Client: How does a helical binder grip a site that mixes greasy strand surfaces with charged side chains and glycine-rich loops? The target is a MoaD/ThiS family protein from a Thorarchaeota archaeon, and the starting design is an 81-residue minibinder.

Target: MTARVRIRVKLYATLKRFAPPGVGLGEAFTLELEEGTIGEAIGRLGIPDDDVSIVMVNGVQVRDRNHVLNGGDLLVMFPPIGGGAGAY

Starting design: DERRLQKQNIKLLRRIEKKLEKIMKSKKSREDKRREVRRIRQFLRRFSEEVKETNGPYSPEVRRFIRKVRRIAREFLRSLR

Folding the sequences together gives this model.
């Protein structure tokens, strides 16, 4: 059957408003995924895609929303800097 | 290898450097330039912490670029006082 993927997430700046209640800026929280993609994670958190600019997996920028995450991965997301969507 | 994985981080840092230069050349007010450069400095601090946390010491190349871009941002802020 499908293996569910359990990852850690950190949301910076304005993205912290999409974190579970009680999670502070830069504080990690757990998220369970079915497909395990970055795109699924963004969707489950309710974050509009234009609000996410930089995505890091385990300390390395990943641009592909179809990137498949492994259990225990740390997903870190930042909003656009300087106002423009996809500014990076 | 680890260097190939860090290539994406270096590409990002180069884009941030170009963004800093574009901000300084813009017709924006001094206050707007300061605000945007400060936001980039805050991003760079968090970005560098996340790189360090997951993989230990930076590769020499990534470390050089992080230091360079942070220095440029600091110098721009000083010039905008």
């Amino acid at each position: 059957m499908t293996a569910r993927v359990r990852i850690r997430v950190k949301l910076y700046a304005t993205l912290k408003r999409f974190a579970p209640p009680g999670v502070g800026l830069g504080e990690a929280f757990t998220l369970e995924l079915e497909e395990g993609t970055i795109g699924e994670a963004i969707g489950r958190l309710g974050i509009p895609d234009d609000d996410v600019s930089i995505v890091m997996v385990n300390g390395v920028q990943v641009r592909d929303r179809n990137h498949v995450l492994n259990g225990g991965d740390l997903l870190v997301m930042f909003p656009p800097i300087g106002g423009g969507a996809g500014a990076y | 290898d680890e260097r190939r994985l860090q290539k994406q981080n270096i590409k990002l840092l180069r884009r941030i450097e170009k963004k800093l230069e574009k901000i300084m050349k813009s017709k924006k007010s001094r206050e707007d330039k300061r605000r945007e450069v400060r936001r980039i400095r805050q991003f760079l601090r968090r970005f560098s912490e996340e790189v360090k946390e997951t993989n230990g010491p930076y590769s020499p190349e990534v470390r050089r670029f992080i230091r360079k871009v942070r220095r440029i941002a600091r110098e721009f802020l000083r010039s905008l006082r």

Consultant: It has to cover nonpolar surface without leaving polar groups short of partners. All the structures and binding outcomes here come from computer prediction, with no experimental measurement.

The binder's first helix lays Leu5 on the target's Val60 and Leu12 on its Ile54, Gln61 and Tyr88, while Asn9 hydrogen-bonds to loop backbone. The second helix brings Phe43, Arg46, Phe47 and Glu50 against the strands. Each trial is compared with the incumbent, the best design so far.

Client: What does Glu50→Met do in the binder's second helix?

Consultant: It is predicted to bind more weakly, so the starting design stays. Glu50 forms a salt bridge with the target's Lys10, hydrogen-bonds to Tyr12 and lies against Met56 and Val76. Methionine could suit the greasy neighbors but cannot replace the carboxylate, which may be the trouble. The variant has no reliable pose to inspect.

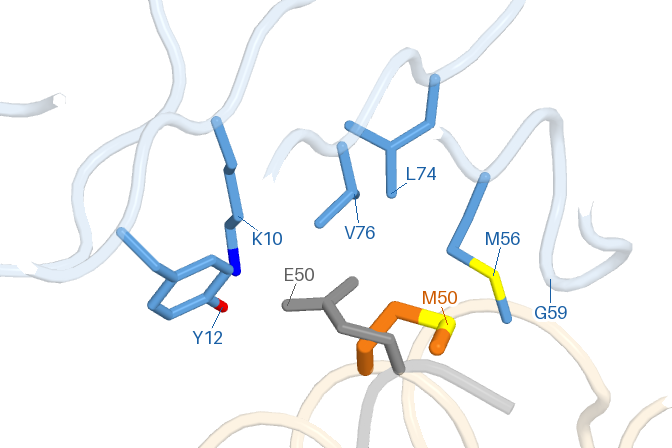
Glu50→Met near Lys10, Tyr12, Met56 and Val76, with the old side chain gray, the new one orange and target residues blue. Only one of the repeated predictions is pictured each time, with dashes for its possible hydrogen bonds; only those that persist from model to model count as bonds in the text.

Client: And Lys19→Leu, in the first helix?

Consultant: This mutation is predicted to boost binding, and it makes the new incumbent. Lysine only grazes the target's Gly82, and leucine only grazes Ile81. A nonpolar side chain may sit more comfortably by that loop, but such faint contacts explain little.

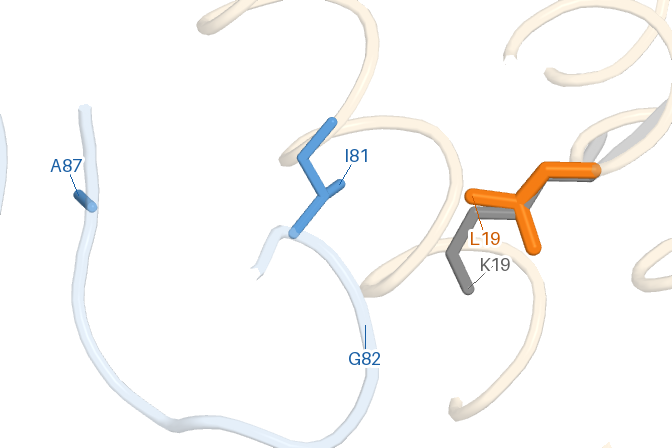
Lys19→Leu beside target Ile81, Gly82 and Ala87.

Client: How does Arg39→Tyr fare in the second helix?

Consultant: It is expected to be a much weaker binder, and is dropped. In the incumbent, Arg39 hydrogen-bonds to the backbone of the target's Gly84. A long, flexible donor plausibly reaches this loop better than a rigid ring does, though the tyrosine variant's placement is too uncertain to tell.

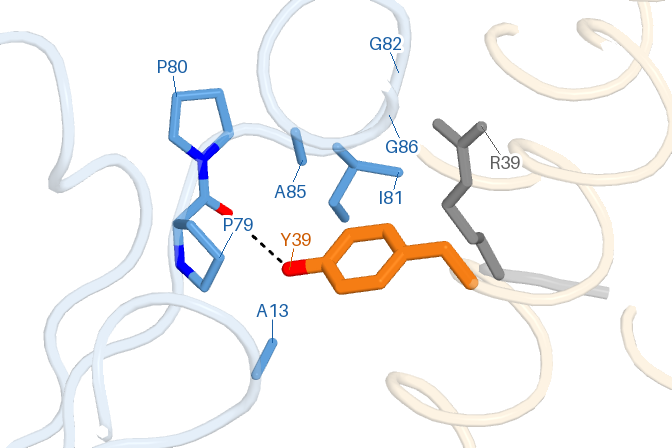
Arg39→Tyr with target Pro79, Pro80, Ile81 and Gly82.

Client: What about Arg46→Ala + Thr54→Ala, both in that helix?

Consultant: Together they are computed to be favorable, and both enter the incumbent. Ala46 rests on the target's Tyr12 and Phe78, as arginine does. Ala54 still touches Asn58 but lacks threonine's hydrogen bonds to the backbone of Asn58 and Gly59, and the binder's Ile40 loses its packing on the target's Ile81. Small, helix-friendly residues may compensate for those losses, but neither mutation can be credited separately.

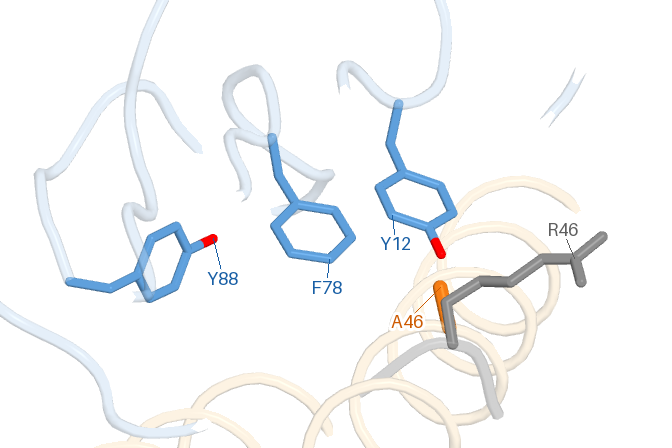
Arg46→Ala with target Tyr12, Phe78 and Tyr88.

Client: What happens with Glu50→Lys?

Consultant: The variant is predicted to bind far more weakly, and glutamate stays. No dependable pose emerges. The mutation removes the salt-bridge partner of the target's Lys10 and would put a positive charge in its place, so repulsion may add to the loss.

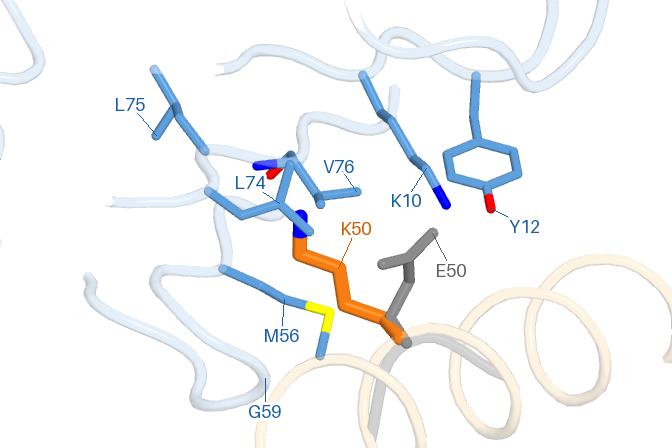
Glu50→Lys, with the variant laid onto the earlier design's pose, near target Lys10, Tyr12, Met56 and Val76.

Client: And Asn9→Leu, in the first helix?

Consultant: That is computed to be strongly unfavorable, and is not kept. Asparagine's amide hydrogen-bonds to the backbone of the target's Gly59 and Gln61, whereas leucine finds no lasting contact. The binder's Leu5 also leaves Val60, and its Leu12 leaves Gln61. Although Phe47 picks up the target's Phe78, the pattern suggests that Asn9 pins the first helix to the loop.

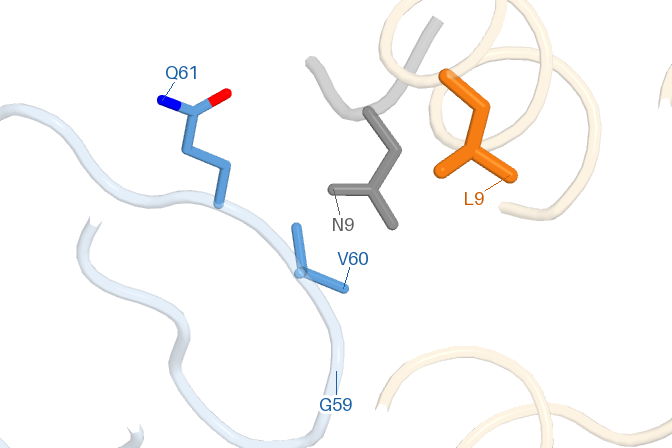
Asn9→Leu facing target Gly59, Val60 and Gln61.

Client: One turn away, what does Leu5→Lys do?

Consultant: Predicted binding is about the same, so the incumbent keeps leucine. Both side chains lean on the target's Val60. Lysine's hydrocarbon stem can probably supply that contact while its charged tip stays in water.

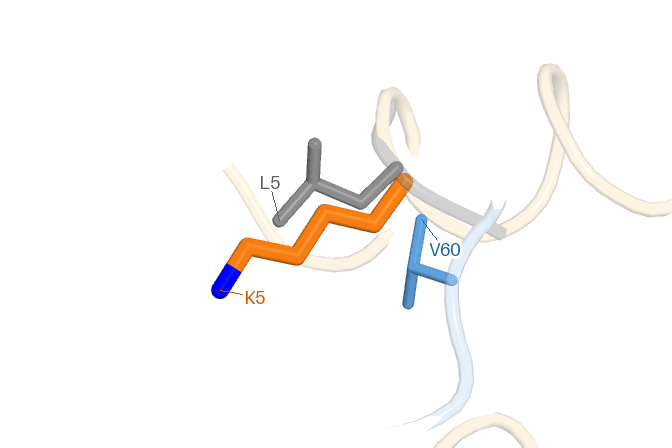
Leu5→Lys next to target Val60.

Client: How about Ala54→Val on the binder?

Consultant: It is predicted to diminish binding sharply, so alanine remains. Valine extends the contact from the target's Asn58 to Gly59. The earlier threonine is similar in size but hydrogen-bonds to the backbone there. My inference is that valine crowds this polar turn with nothing to offer in return, while alanine leaves it room.

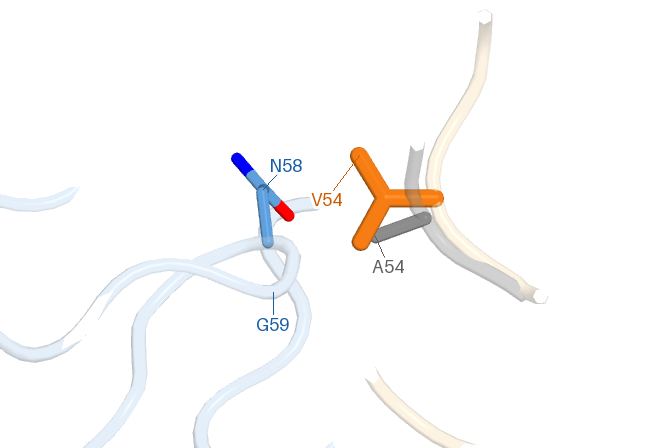
Ala54→Val against target Asn58 and Gly59.

Client: The binder's Arg15 sits near the target's Arg63. What comes of Arg15→Glu?

Consultant: No real change in binding is predicted, and Arg15 is retained. A salt bridge to Arg63 replaces the like-charge pairing. However, the binder's Lys11 now lies near Arg63, and its Leu12 loses contact with the target's Tyr88. These shifts may cancel the benefit.

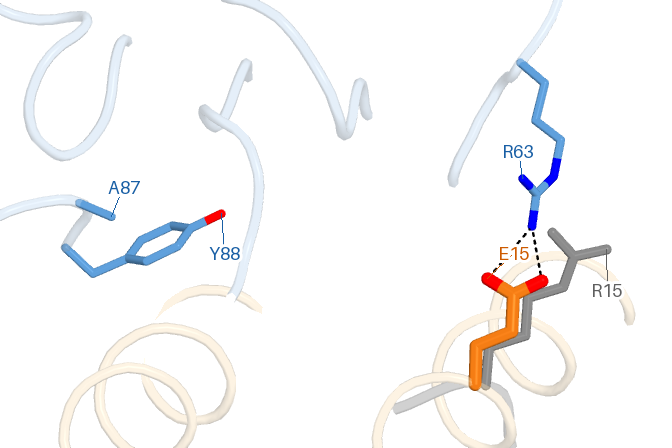
Arg15→Glu with target Arg63, Ala87 and Tyr88.

Client: And Ile40→Tyr, in the second helix?

Consultant: It is expected to bind about as well as the incumbent, which stands. Isoleucine just brushes the target's Ile81, while the larger ring settles against it. Extra contact with this loop apparently counts for little.

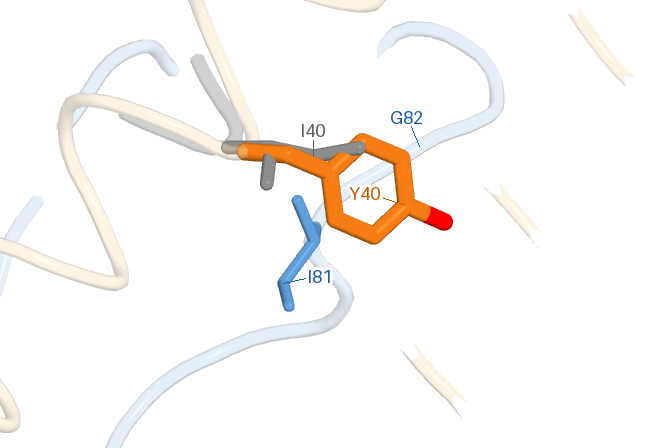
Ile40→Tyr beside target Ile81 and Gly82.

Client: What does Phe43→Tyr do?

Consultant: A much weaker binder is expected, so phenylalanine stays. Phe43 nestles among the target's Ile54, Phe78 and Ile81. Tyrosine keeps those neighbors and adds a hydrogen bond to the backbone of Pro79, but the binder shifts. Its Asn9 loses the bonds to the target's Gly59 and Gln61, and its Leu12 comes off Gln61. Accommodating the hydroxyl seems to cost the first helix its foothold.

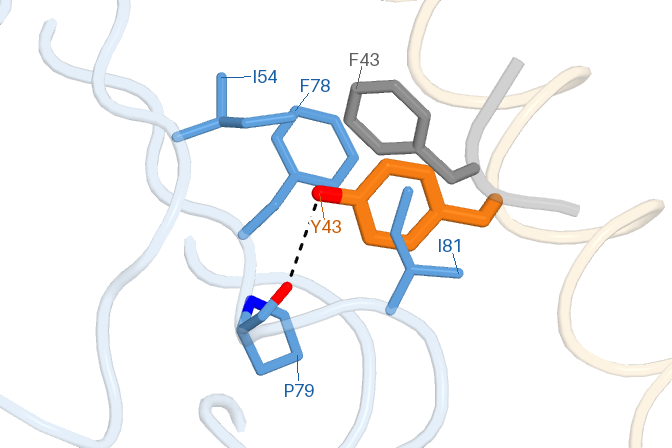
Phe43→Tyr among target Ile54, Phe78, Pro79 and Ile81.

Client: What about Glu50→Ala?

Consultant: This is computed to be highly unfavorable, and is set aside. Alanine gives up the bonds to the target's Lys10 and Tyr12 and only skims Met56, Val76 and their neighbors. The binder's Glu53 gains a salt bridge to the target's Arg8 and contact with Leu74, evidently too little to compensate. Taken with methionine and lysine, this suggests that the carboxylate matters at position 50.

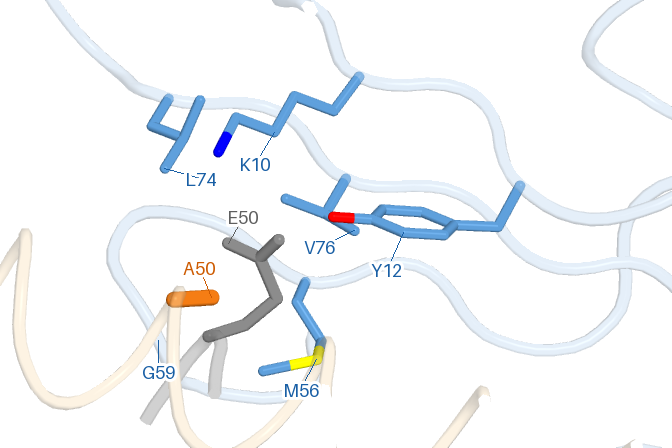
Glu50→Ala with target Lys10, Tyr12, Met56 and Val76.

Client: How does Gln8→Ile fare in the first helix?

Consultant: The design is predicted to bind more tightly and becomes the incumbent. Glutamine makes only glancing contact with the target's Val60 and Gln61, while isoleucine packs against both. A branched hydrocarbon probably covers that surface better, right beside the hydrogen bonds of the binder's Asn9.

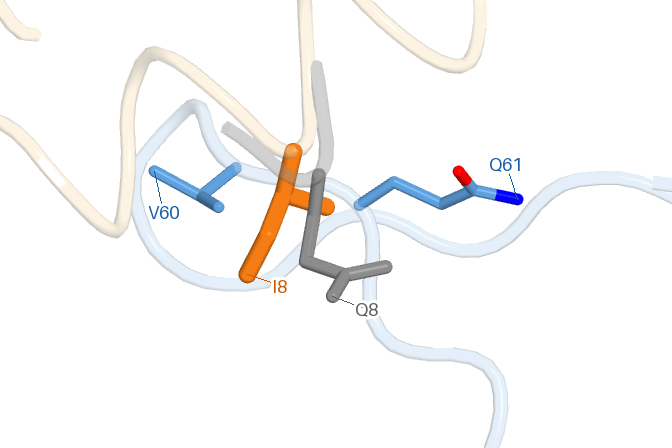
Gln8→Ile facing target Val60 and Gln61.

Client: And Ile8→Val from there?

Consultant: Binding is computed to be essentially unchanged, so isoleucine is carried on. Valine still covers the target's Val60 and Gln61, suggesting that either branched side chain is large enough.

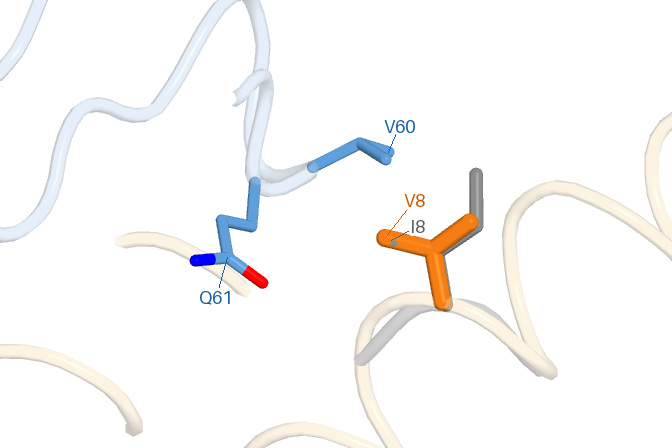
Ile8→Val against target Val60 and Gln61.

Client: What happens with Phe43→Leu?

Consultant: It is predicted to diminish binding greatly, leaving the incumbent in place. Leucine touches the same target residues, Ile54, Phe78 and Ile81, and the binder's Glu50 gains packing on Lys10, so the contacts alone do not account for the drop. Perhaps a broad, flat ring fills the space better. With the tyrosine result, that points to a need for both the right shape and a nonpolar tip.

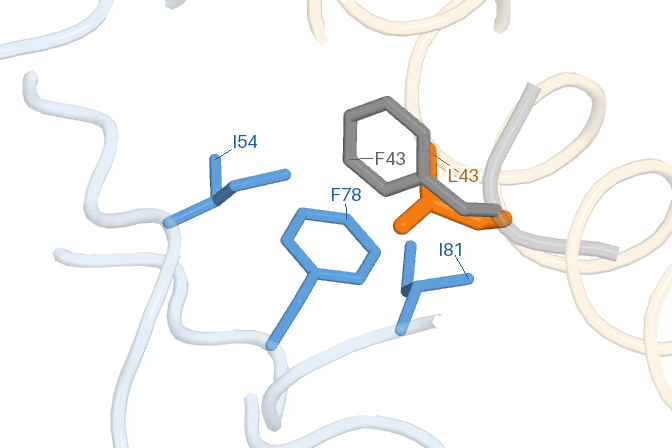
Phe43→Leu among target Ile54, Phe78 and Ile81.

Client: How about Glu36→Leu, in the second helix?

Consultant: Its predicted effect is neutral, and it is not adopted. Either residue rests on the target's Gly82, which has no side chain and so presumably offers leucine little to bury.

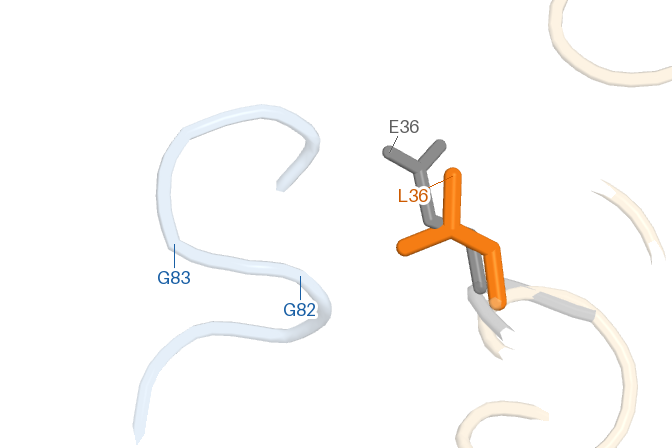
Glu36→Leu near target Gly82 and Gly83.

Client: And next door, Val37→Ile?

Consultant: Binding is expected to stay much the same, so valine remains. Neither side chain keeps steady contact with the target. The binder's Glu50 gains packing on the target's Lys10, without apparent benefit.

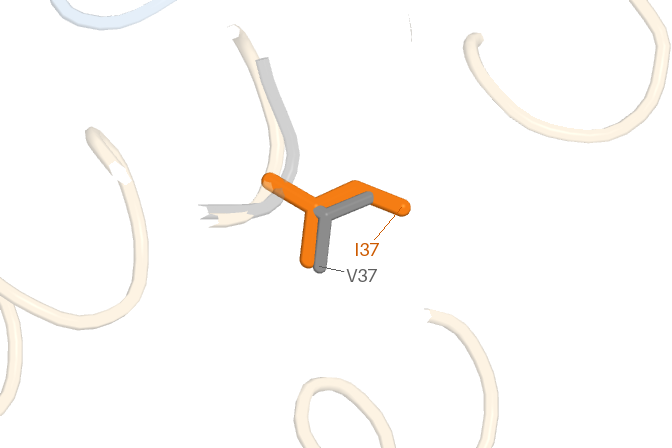
Val37→Ile, with no target residue close enough to be drawn.

Client: Which design comes out best overall?

Consultant: The one carrying Gln8→Ile + Lys19→Leu + Arg46→Ala + Thr54→Ala. It is predicted to bind far more tightly than the start, with a confidently modelled interface in which Leu19 now lies against the target's Tyr88.

Final design: DERRLQKINIKLLRRIEKLLEKIMKSKKSREDKRREVRRIRQFLRAFSEEVKEANGPYSPEVRRFIRKVRRIAREFLRSLR

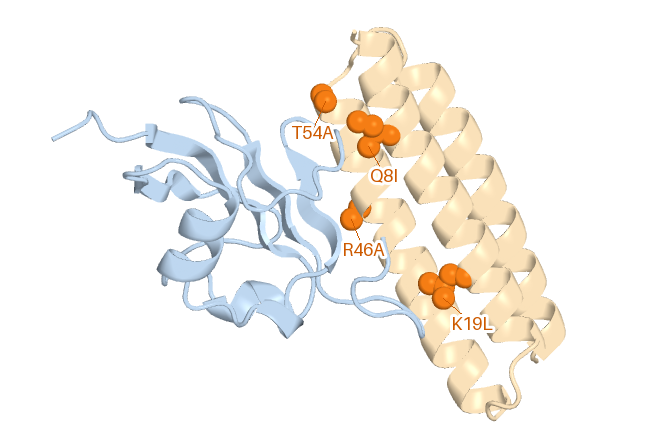
The whole final complex, with the target pale blue, the binder pale orange and side chains that differ from the start as orange spheres.

Client: So what does this target want from a binder?

Consultant: The predictions favor a nonpolar core with precisely placed polar anchors. The binder's Phe43 belongs among the target's Ile54, Phe78 and Ile81, with Phe47 on Met56 and Leu12 on Ile54 as untested supporting contacts. Position 50 wants glutamate facing the target's Lys10 and Tyr12, and position 9 wants asparagine for the backbone of Gly59 and Gln61. Arginine is preferred to tyrosine at 39, though its loop hydrogen bond is not a steady feature of the final model.

Around those anchors, the predictions favor isoleucine or valine at binder position 8, leucine at 19, and alanines at 46 and 54 as a pair. Positions 5, 15, 36, 37 and 40 tolerate the substitutions tried. Avoid removing or reversing the charge at 50, making 9 greasy, shrinking the ring at 43 or adding a hydroxyl to it, and pressing valine at 54 against the target's Asn58 and Gly59. A new hydrogen bond or salt bridge is no guarantee of better predicted binding when other contacts give way.